A phenylalanine in a loop between helices marked this site on a bacterial HTH cro/C1-type domain-containing protein, the target of a nanobody (VHH). All structures and binding outcomes here were predicted by a computer model, and none was measured.

Target sequence: MRKTKETHTFDFRPLGLAIREARERAGLSRNDLGDKVFYGERHIADIENTGSHPSFQLFHDLVTMFNISVDEYFYPEKKIAKSTTRRQIETSLDLLSDSELKIIQGTIDGILNSRESKK

Starting nanobody: QVQLQESGGGLVQAGGSLRLSCAASGSILRYYLFGWYRQAPGKEREQVAGIFATGTTRYADSVKGRFTISRDNDTVYLQMNSLKPEDTAVYYCAAFNPLVVKRGGPNLYWGQGTQVTVSS

The two are predicted to dock like this:
């Protein structure tokens, strides 16, 4: 039985959901992810859906694997330099060719132009 | 695109050692998880060792203390010590990029495999 101090229990549910979203984007079933980190599918589901605390080693594996910002969840009131979304976009850009990056640049330009034309 | 080529398999007596190598080439590899898998005749493929982009290593219980996975740049190694006849299998290197969106292309790659045979 896991021991916790009820008044100081860290709410892992937001991190669990971030892990679930990252796993789904990568096209992994819970069984697939469990195989990569040497844990059972049920344990992955508990972490993702109920906010069960992973071991520190498993937590470290999951957040570094998916480049999830820990600061975003540990310091939700603090202005963070890079969100999980931003971190994941930055690493994805490293995987693109120069021609693919030009497509991304066009998308960014389109978003910024849309803001200016709205009034 | 990632290409993987295993080498270092062969025949060895029980108690002996082998070192497998997996040469990886292609896309930016620093975000990849690498793993060694094995498949014995009539059995399902199983992961025996993994190495994360952080350098953290993980092992199946059946090989803990005998096998060591390591990585040097784009080459991944599996040092296999105290080999047993039950370690006989085809060994495959695998590379997985957890940051690639599934619809954005393949994010899991396999080598062709290298045979390891351990005689009693």

Numbering ran sequentially along each chain, without an antibody scheme. Every substitution was made in the nanobody, and the starting design served as the first lead.

## Mutant 1

L to F at position 108 replaced a CDR3 leucine that grazed target K36. Computed binding held level, so the lead was unchanged. The ring lay against target L28 and K36, and binder Y37 gained a hydrogen bond to K36. Binder F96 lost its packing there, perhaps cancelling the gains.

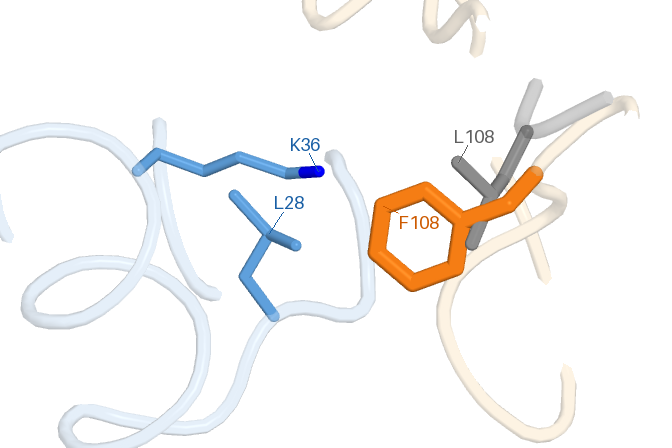
L to F at position 108 beside target L28 and K36, with the old side chain gray, the new one orange and target residues blue. Only one of the repeated predictions is pictured each time, with dashes for its possible hydrogen bonds; the description keeps to bonds found in a majority of the models.

## Mutant 2

N to L at position 97 changed a CDR3 asparagine that only brushed target L95. Computed binding went up, making this the current lead. The leucine packed against L95, probably a better match for that nonpolar side chain than an amide. Binder V101 also gained a backbone hydrogen bond with target R25.

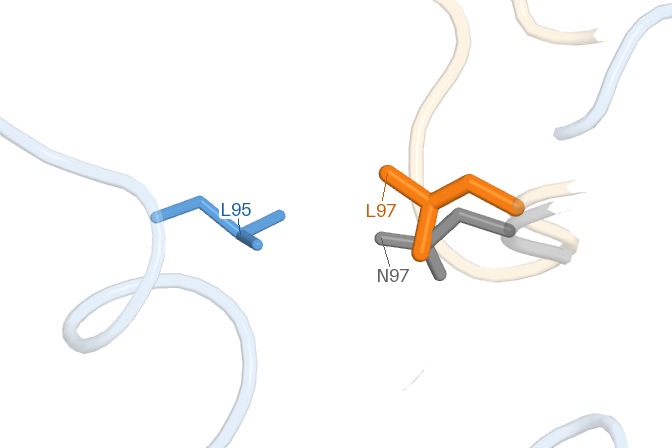
N to L at position 97 beside target L95.

## Mutant 3

This mutant combined R to K at position 30, Y to L at 31, F to I at 52 and L to I at 99. The old residues had engaged target D94 (positions 30 and 31), T91 (31 and 99), and V37, D61 and M65 (52). Computed binding went down sharply, and the lead stayed. No reliable complex emerged to show why.

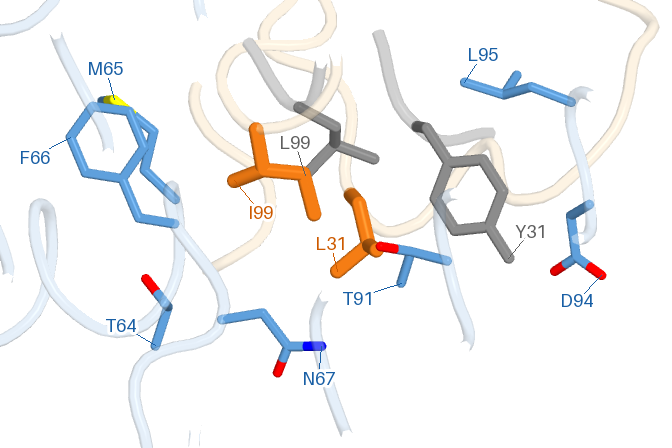
L to I at position 99 and Y to L at 31, near target F66, T91 and D94.

## Mutant 4

L to M at position 33 came with T to S at 56, V to P at 101 and K to L at 102. Binder L33 had touched target M65, and V101 target R25 through G27, while the other two made little contact. Computed binding rose, and all four were carried forward. M33 additionally reached target K36, and L102 took over the backbone hydrogen bond to target R25 from position 101. Proline may have stiffened CDR3, but no substitution could be credited alone.

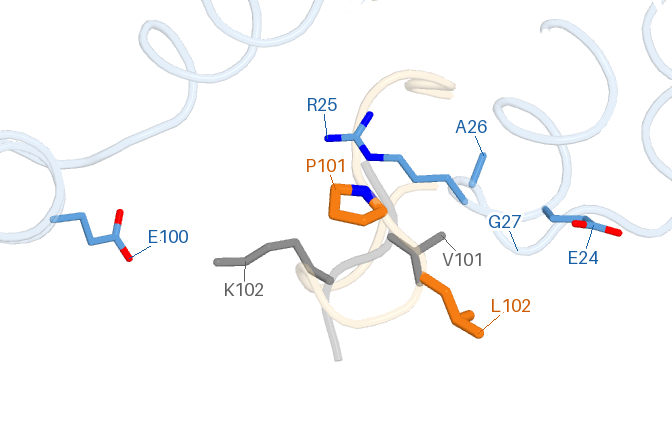
V to P at position 101 and K to L at 102, near target R25, A26 and G27.

## Mutant 5

The substitutions were I to D at position 28, Y to R at 31, R to P at 58 and L to G at 108. Binder I28 and Y31 had touched target D94, R58 had paired with target D61, and L108 lacked a steady partner. Computed binding dropped, and the set was discarded. R31 formed a salt bridge to D94 as binder R30 lost its own. P58 touched only target F38, and losing the D61 pairing probably contributed.

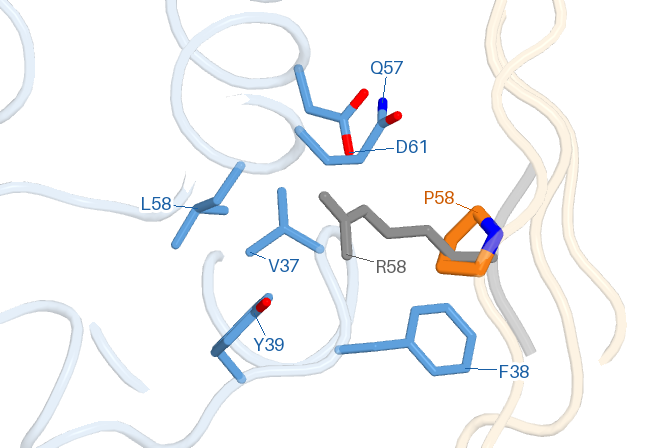
R to P at position 58, near target F38, Q57 and D61.

## Mutant 6

F to E at position 96 replaced a CDR3 ring resting on target L28 and K36. Computed binding went down, leaving the lead in place. Glutamate formed a salt bridge with K36 but lost L28, suggesting that nonpolar cover mattered more here than a charge pair.

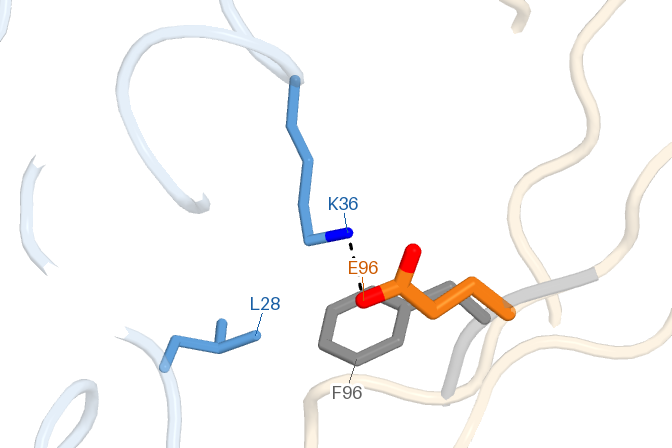
F to E at position 96 beside target L28 and K36.

## Mutant 7

M to H at position 33 joined S to R at 56, P to W at 98 and L to T at 102. Binder M33 and P98 had shared target M65, S56 had grazed target D61, and L102 had hydrogen-bonded to target R25. A steep fall in computed binding ruled the set out. R56 paired with D61 and W98 spread widely, but position 33 disengaged, the R25 bond vanished and binder F96 lost target L28. The tryptophan may have crowded its neighbors.

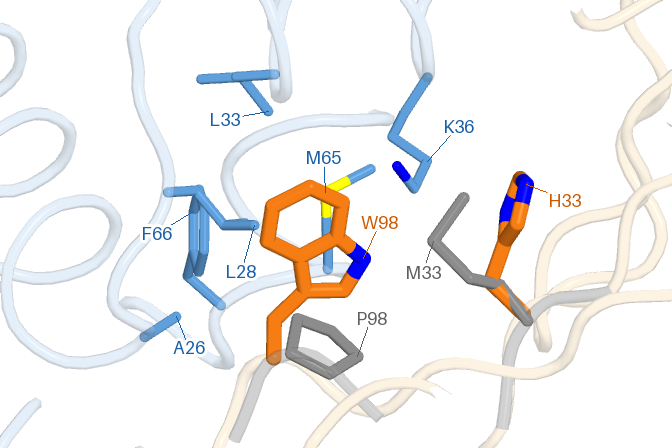
P to W at position 98 and M to H at 33, near target L28, K36, M65 and F66.

## Mutant 8

This mutant carried I to N at position 28, Y to L at 31, G to M at 50 and Y to K at 59. The two CDR1 residues had covered target T91, D94 and L95, while the CDR2 pair scarcely reached target F38. Computed binding went up, and this became the current lead. N28 hydrogen-bonded to the D94 backbone, L31 kept T91, and K59 remained peripheral. M50 settled against target K36 and F38, plausibly filling space that glycine had left, though its contribution was not isolated.

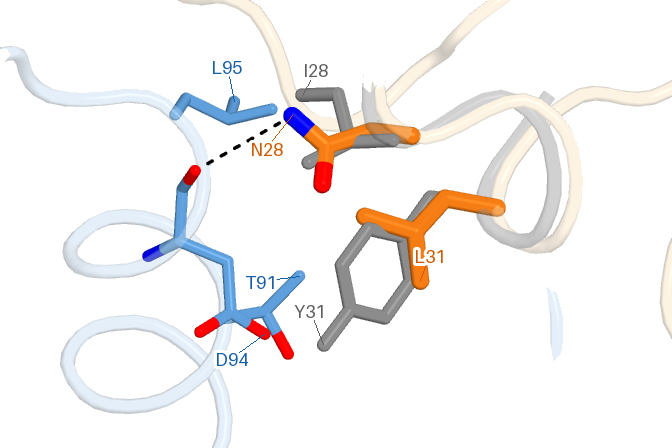
Y to L at position 31 and I to N at 28, near target T91, D94 and L95.

## Mutant 9

L to W at position 31 accompanied S to H at 56, L to M at 99 and P to G at 101. Their target partners had included T91, D61, N67 and R25, respectively. Computed binding declined, and none was kept. W31 and H56 broadened their contacts, but M99 lost N67 and G101 hardly met the target. Glycine may have made CDR3 too flexible.

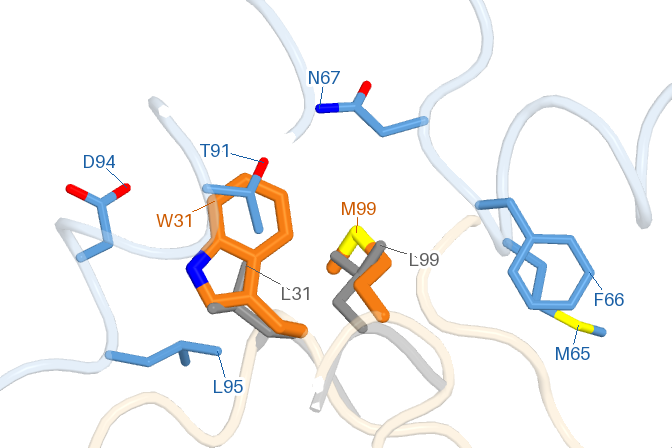
L to M at position 99 and L to W at 31, near target F66, N67, T91 and D94.

## Mutant 10

The substitutions were S to Q at position 56, R to K at 58, L to I at 99 and L to A at 102. Binder S56 and R58 had both bonded to target D61, while the leucines touched target F66 and G27, respectively. With computed binding down, the lead stood. K58 kept the salt bridge, but the hydrogen bonds from positions 56 and 58 disappeared, as did both of those leucine contacts. These losses probably added up.

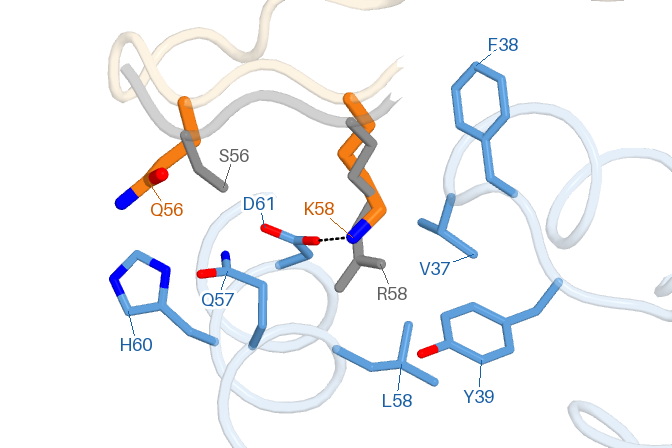
R to K at position 58 and S to Q at 56, near target F38, Q57 and D61.

## Mutant 11

N to L at position 28 came with T to V at 54, F to Y at 96 and L to I at 102. Their target partners had included D94, H60, K36 and G27, respectively. Computed binding fell far below that of the lead, which was retained. Y96 and I102 preserved their positions' contacts, but position 28 lost its hydrogen bond, V54 lost H60, and binder Y37 lost target D35. This did not clearly explain so large a fall.

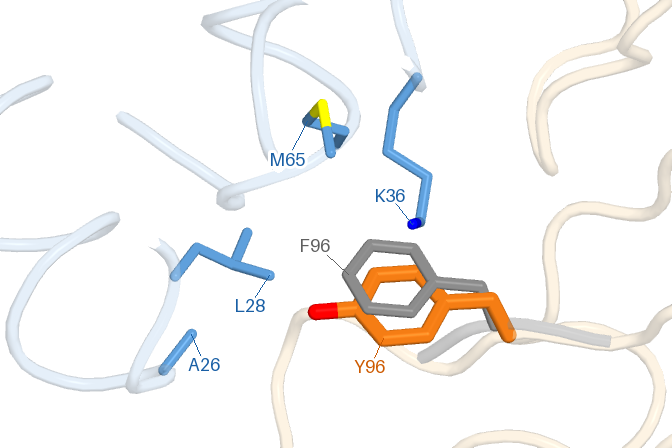
F to Y at position 96, near target L28 and K36.

## Mutant 12

This set comprised K to R at position 59, P to V at 98, L to I at 99 and N to Y at 107. Binder P98 had touched target M65 and F66, L99 had touched target F66, N67 and T91, and the others were marginal. Computed binding was essentially unchanged, so the lead stayed. V98 kept proline's contacts and I99 shifted toward target S92 and L95, apparently an even trade.

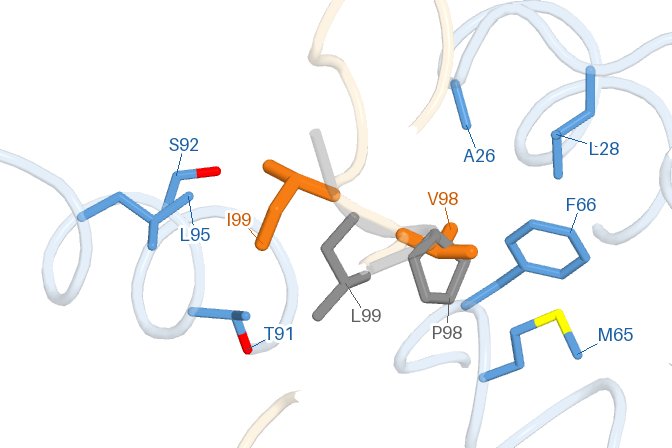
L to I at position 99 and P to V at 98, near target M65, F66, T91 and L95.

## Mutant 13

N to W at position 28 joined M to F at 50, R to L at 58 and L to A at 97. Binder N28 and L97 had shared target L95, while M50 and R58 shared target F38. Computed binding plunged, and the set was dropped. There was no credible bound arrangement, although removing both the arginine's charge and the useful leucine was a plausible cause.

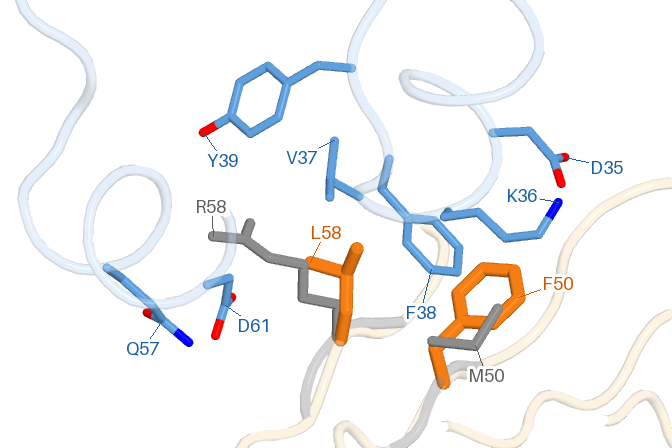
R to L at position 58 and M to F at 50, laid onto the earlier design's pose near target K36, F38 and D61.

## Mutant 14

R to T at position 58 replaced a CDR2 arginine that lay against target V37, F38 and L58, hydrogen-bonded to the Q57 backbone and paired with D61. Computed binding went down, so arginine stayed. Threonine retained only F38, presumably lacking the reach and charge for the rest.

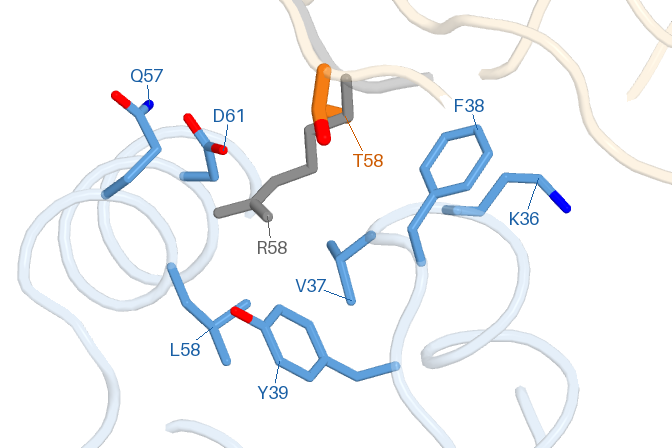
R to T at position 58, near target V37, F38, Q57 and D61.

## Mutant 15

This mutant combined L to R at position 31, F to Q at 52, P to Y at 98 and N to Y at 107. The first three had touched target T91, V37 and M65, respectively, among others, and N107 was marginal. The drop in computed binding was large, and the lead remained. R31 again took the salt bridge to target D94 from binder R30, Q52 lost V37, and Y98 extended to target A26 and L28. Bulk at 98 or polarity at 52 may have been costly.

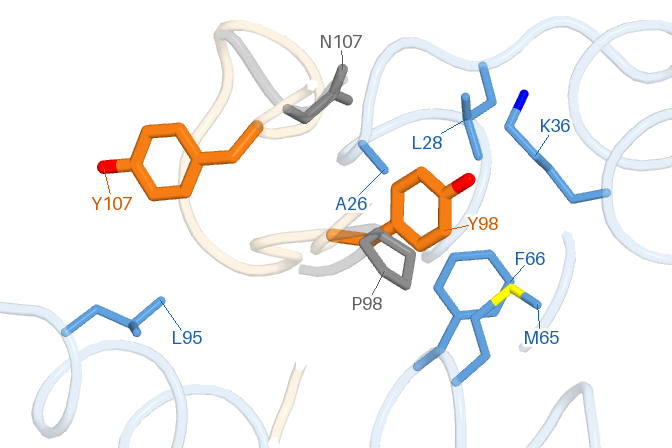
P to Y at position 98 and N to Y at 107, near target L28, M65, F66 and L95.

## Mutant 16

M to V at position 33 accompanied F to Y at 52, S to N at 56 and P to I at 98. Binder M33 and P98 had met target M65, while F52 and S56 met target D61. Computed binding sank steeply, and nothing was carried forward. The complex was too uncertain to reveal a cause.

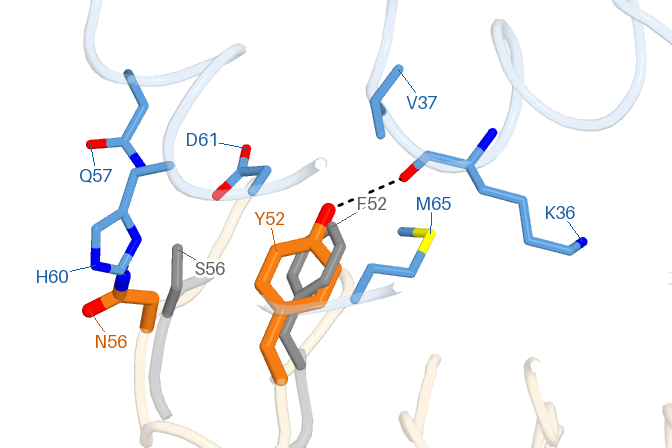
F to Y at position 52 and S to N at 56, near target V37, D61 and M65.

## Mutant 17

The substitutions were T to I at position 54, T to Y at 57, F to L at 96 and L to F at 99. Their target partners had included T64, Q57 (faintly), L28 and F66, respectively. Computed binding went far down, leaving the lead unchanged. The nanobody could not be placed reliably, so crowding by the larger side chains remained a guess.

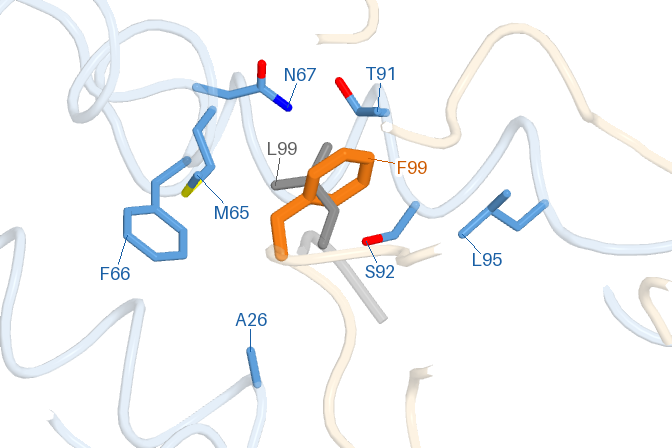
L to F at position 99, near target F66, N67 and T91.

## Mutant 18

R to I at position 30 came with F to W at 52, S to Y at 56 and L to K at 99. Binder R30 had paired with target D94, F52 and S56 had met target D61, and L99 had rested on target F66. A heavy loss of computed binding eliminated this set. No dependable structure resulted, perhaps because larger rings crowded CDR2 or lysine put charge on a nonpolar patch.

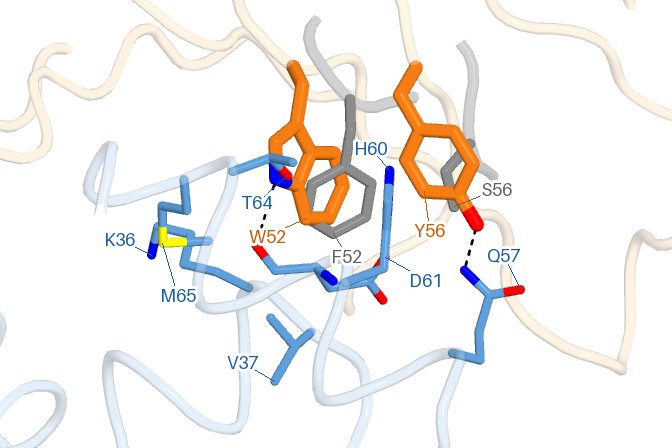
F to W at position 52 and S to Y at 56, near target V37, Q57 and D61.

## Mutant 19

This mutant carried F to N at position 52, S to T at 56, R to Y at 58 and P to D at 101. The three CDR2 residues had converged on target D61, and P101 had touched target R25. Computed binding went down greatly, and the lead held. New contacts could not be assigned, but disrupting the cluster around D61 was a likely factor.

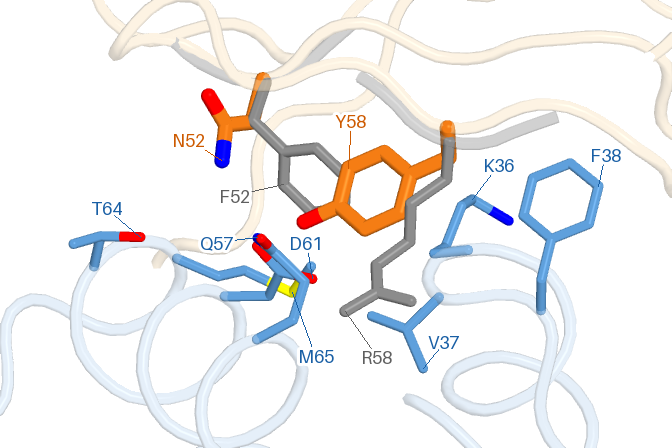
R to Y at position 58 and F to N at 52, near target V37, F38 and D61.

## What the predictions favored

Mutant 8 was the best design, including the substitutions inherited from mutants 2 and 4. Its computed binding was far above that of the start, with a confidently modelled interface.

Final nanobody: QVQLQESGGGLVQAGGSLRLSCAASGSNLRLYMFGWYRQAPGKEREQVAMIFATGSTRKADSVKGRFTISRDNDTVYLQMNSLKPEDTAVYYCAAFLPLVPLRGGPNLYWGQGTQVTVSS

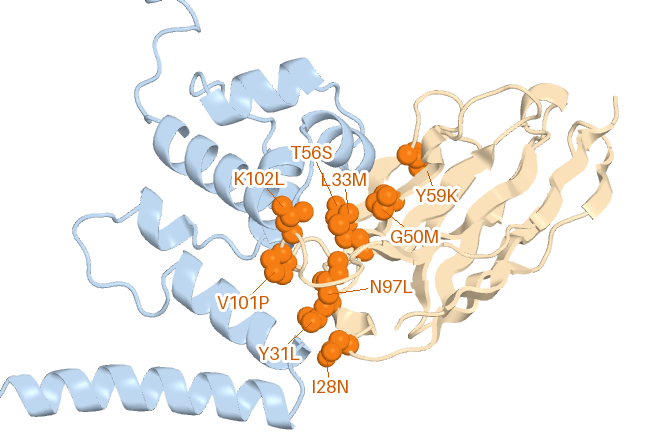
The whole final complex, with the target pale blue, the binder pale orange and side chains that differed from the start as orange spheres.

Single substitutions gave the clearest lessons. The predictions favored leucine over asparagine at binder position 97 against target L95, and phenylalanine over glutamate at 96 against target L28 and K36. At 58 they favored arginine, long enough to span target F38 and D61.

Evidence from grouped substitutions was less direct. It favored methionines at 33 and 50 against target M65 and F38, phenylalanine at 52, a compact nonpolar residue at 98, an aliphatic one at 99, and proline and leucine at 101 and 102. Polar anchors surrounded this packing: binder N28 and R30 on target D94, binder Y37 on target D35, and binder S56 on target D61.

The predictions disfavored every mutant that replaced binder F52 or R58, or put a large ring at 98. They also gave no reward for a new salt bridge when it came with the loss of existing contacts.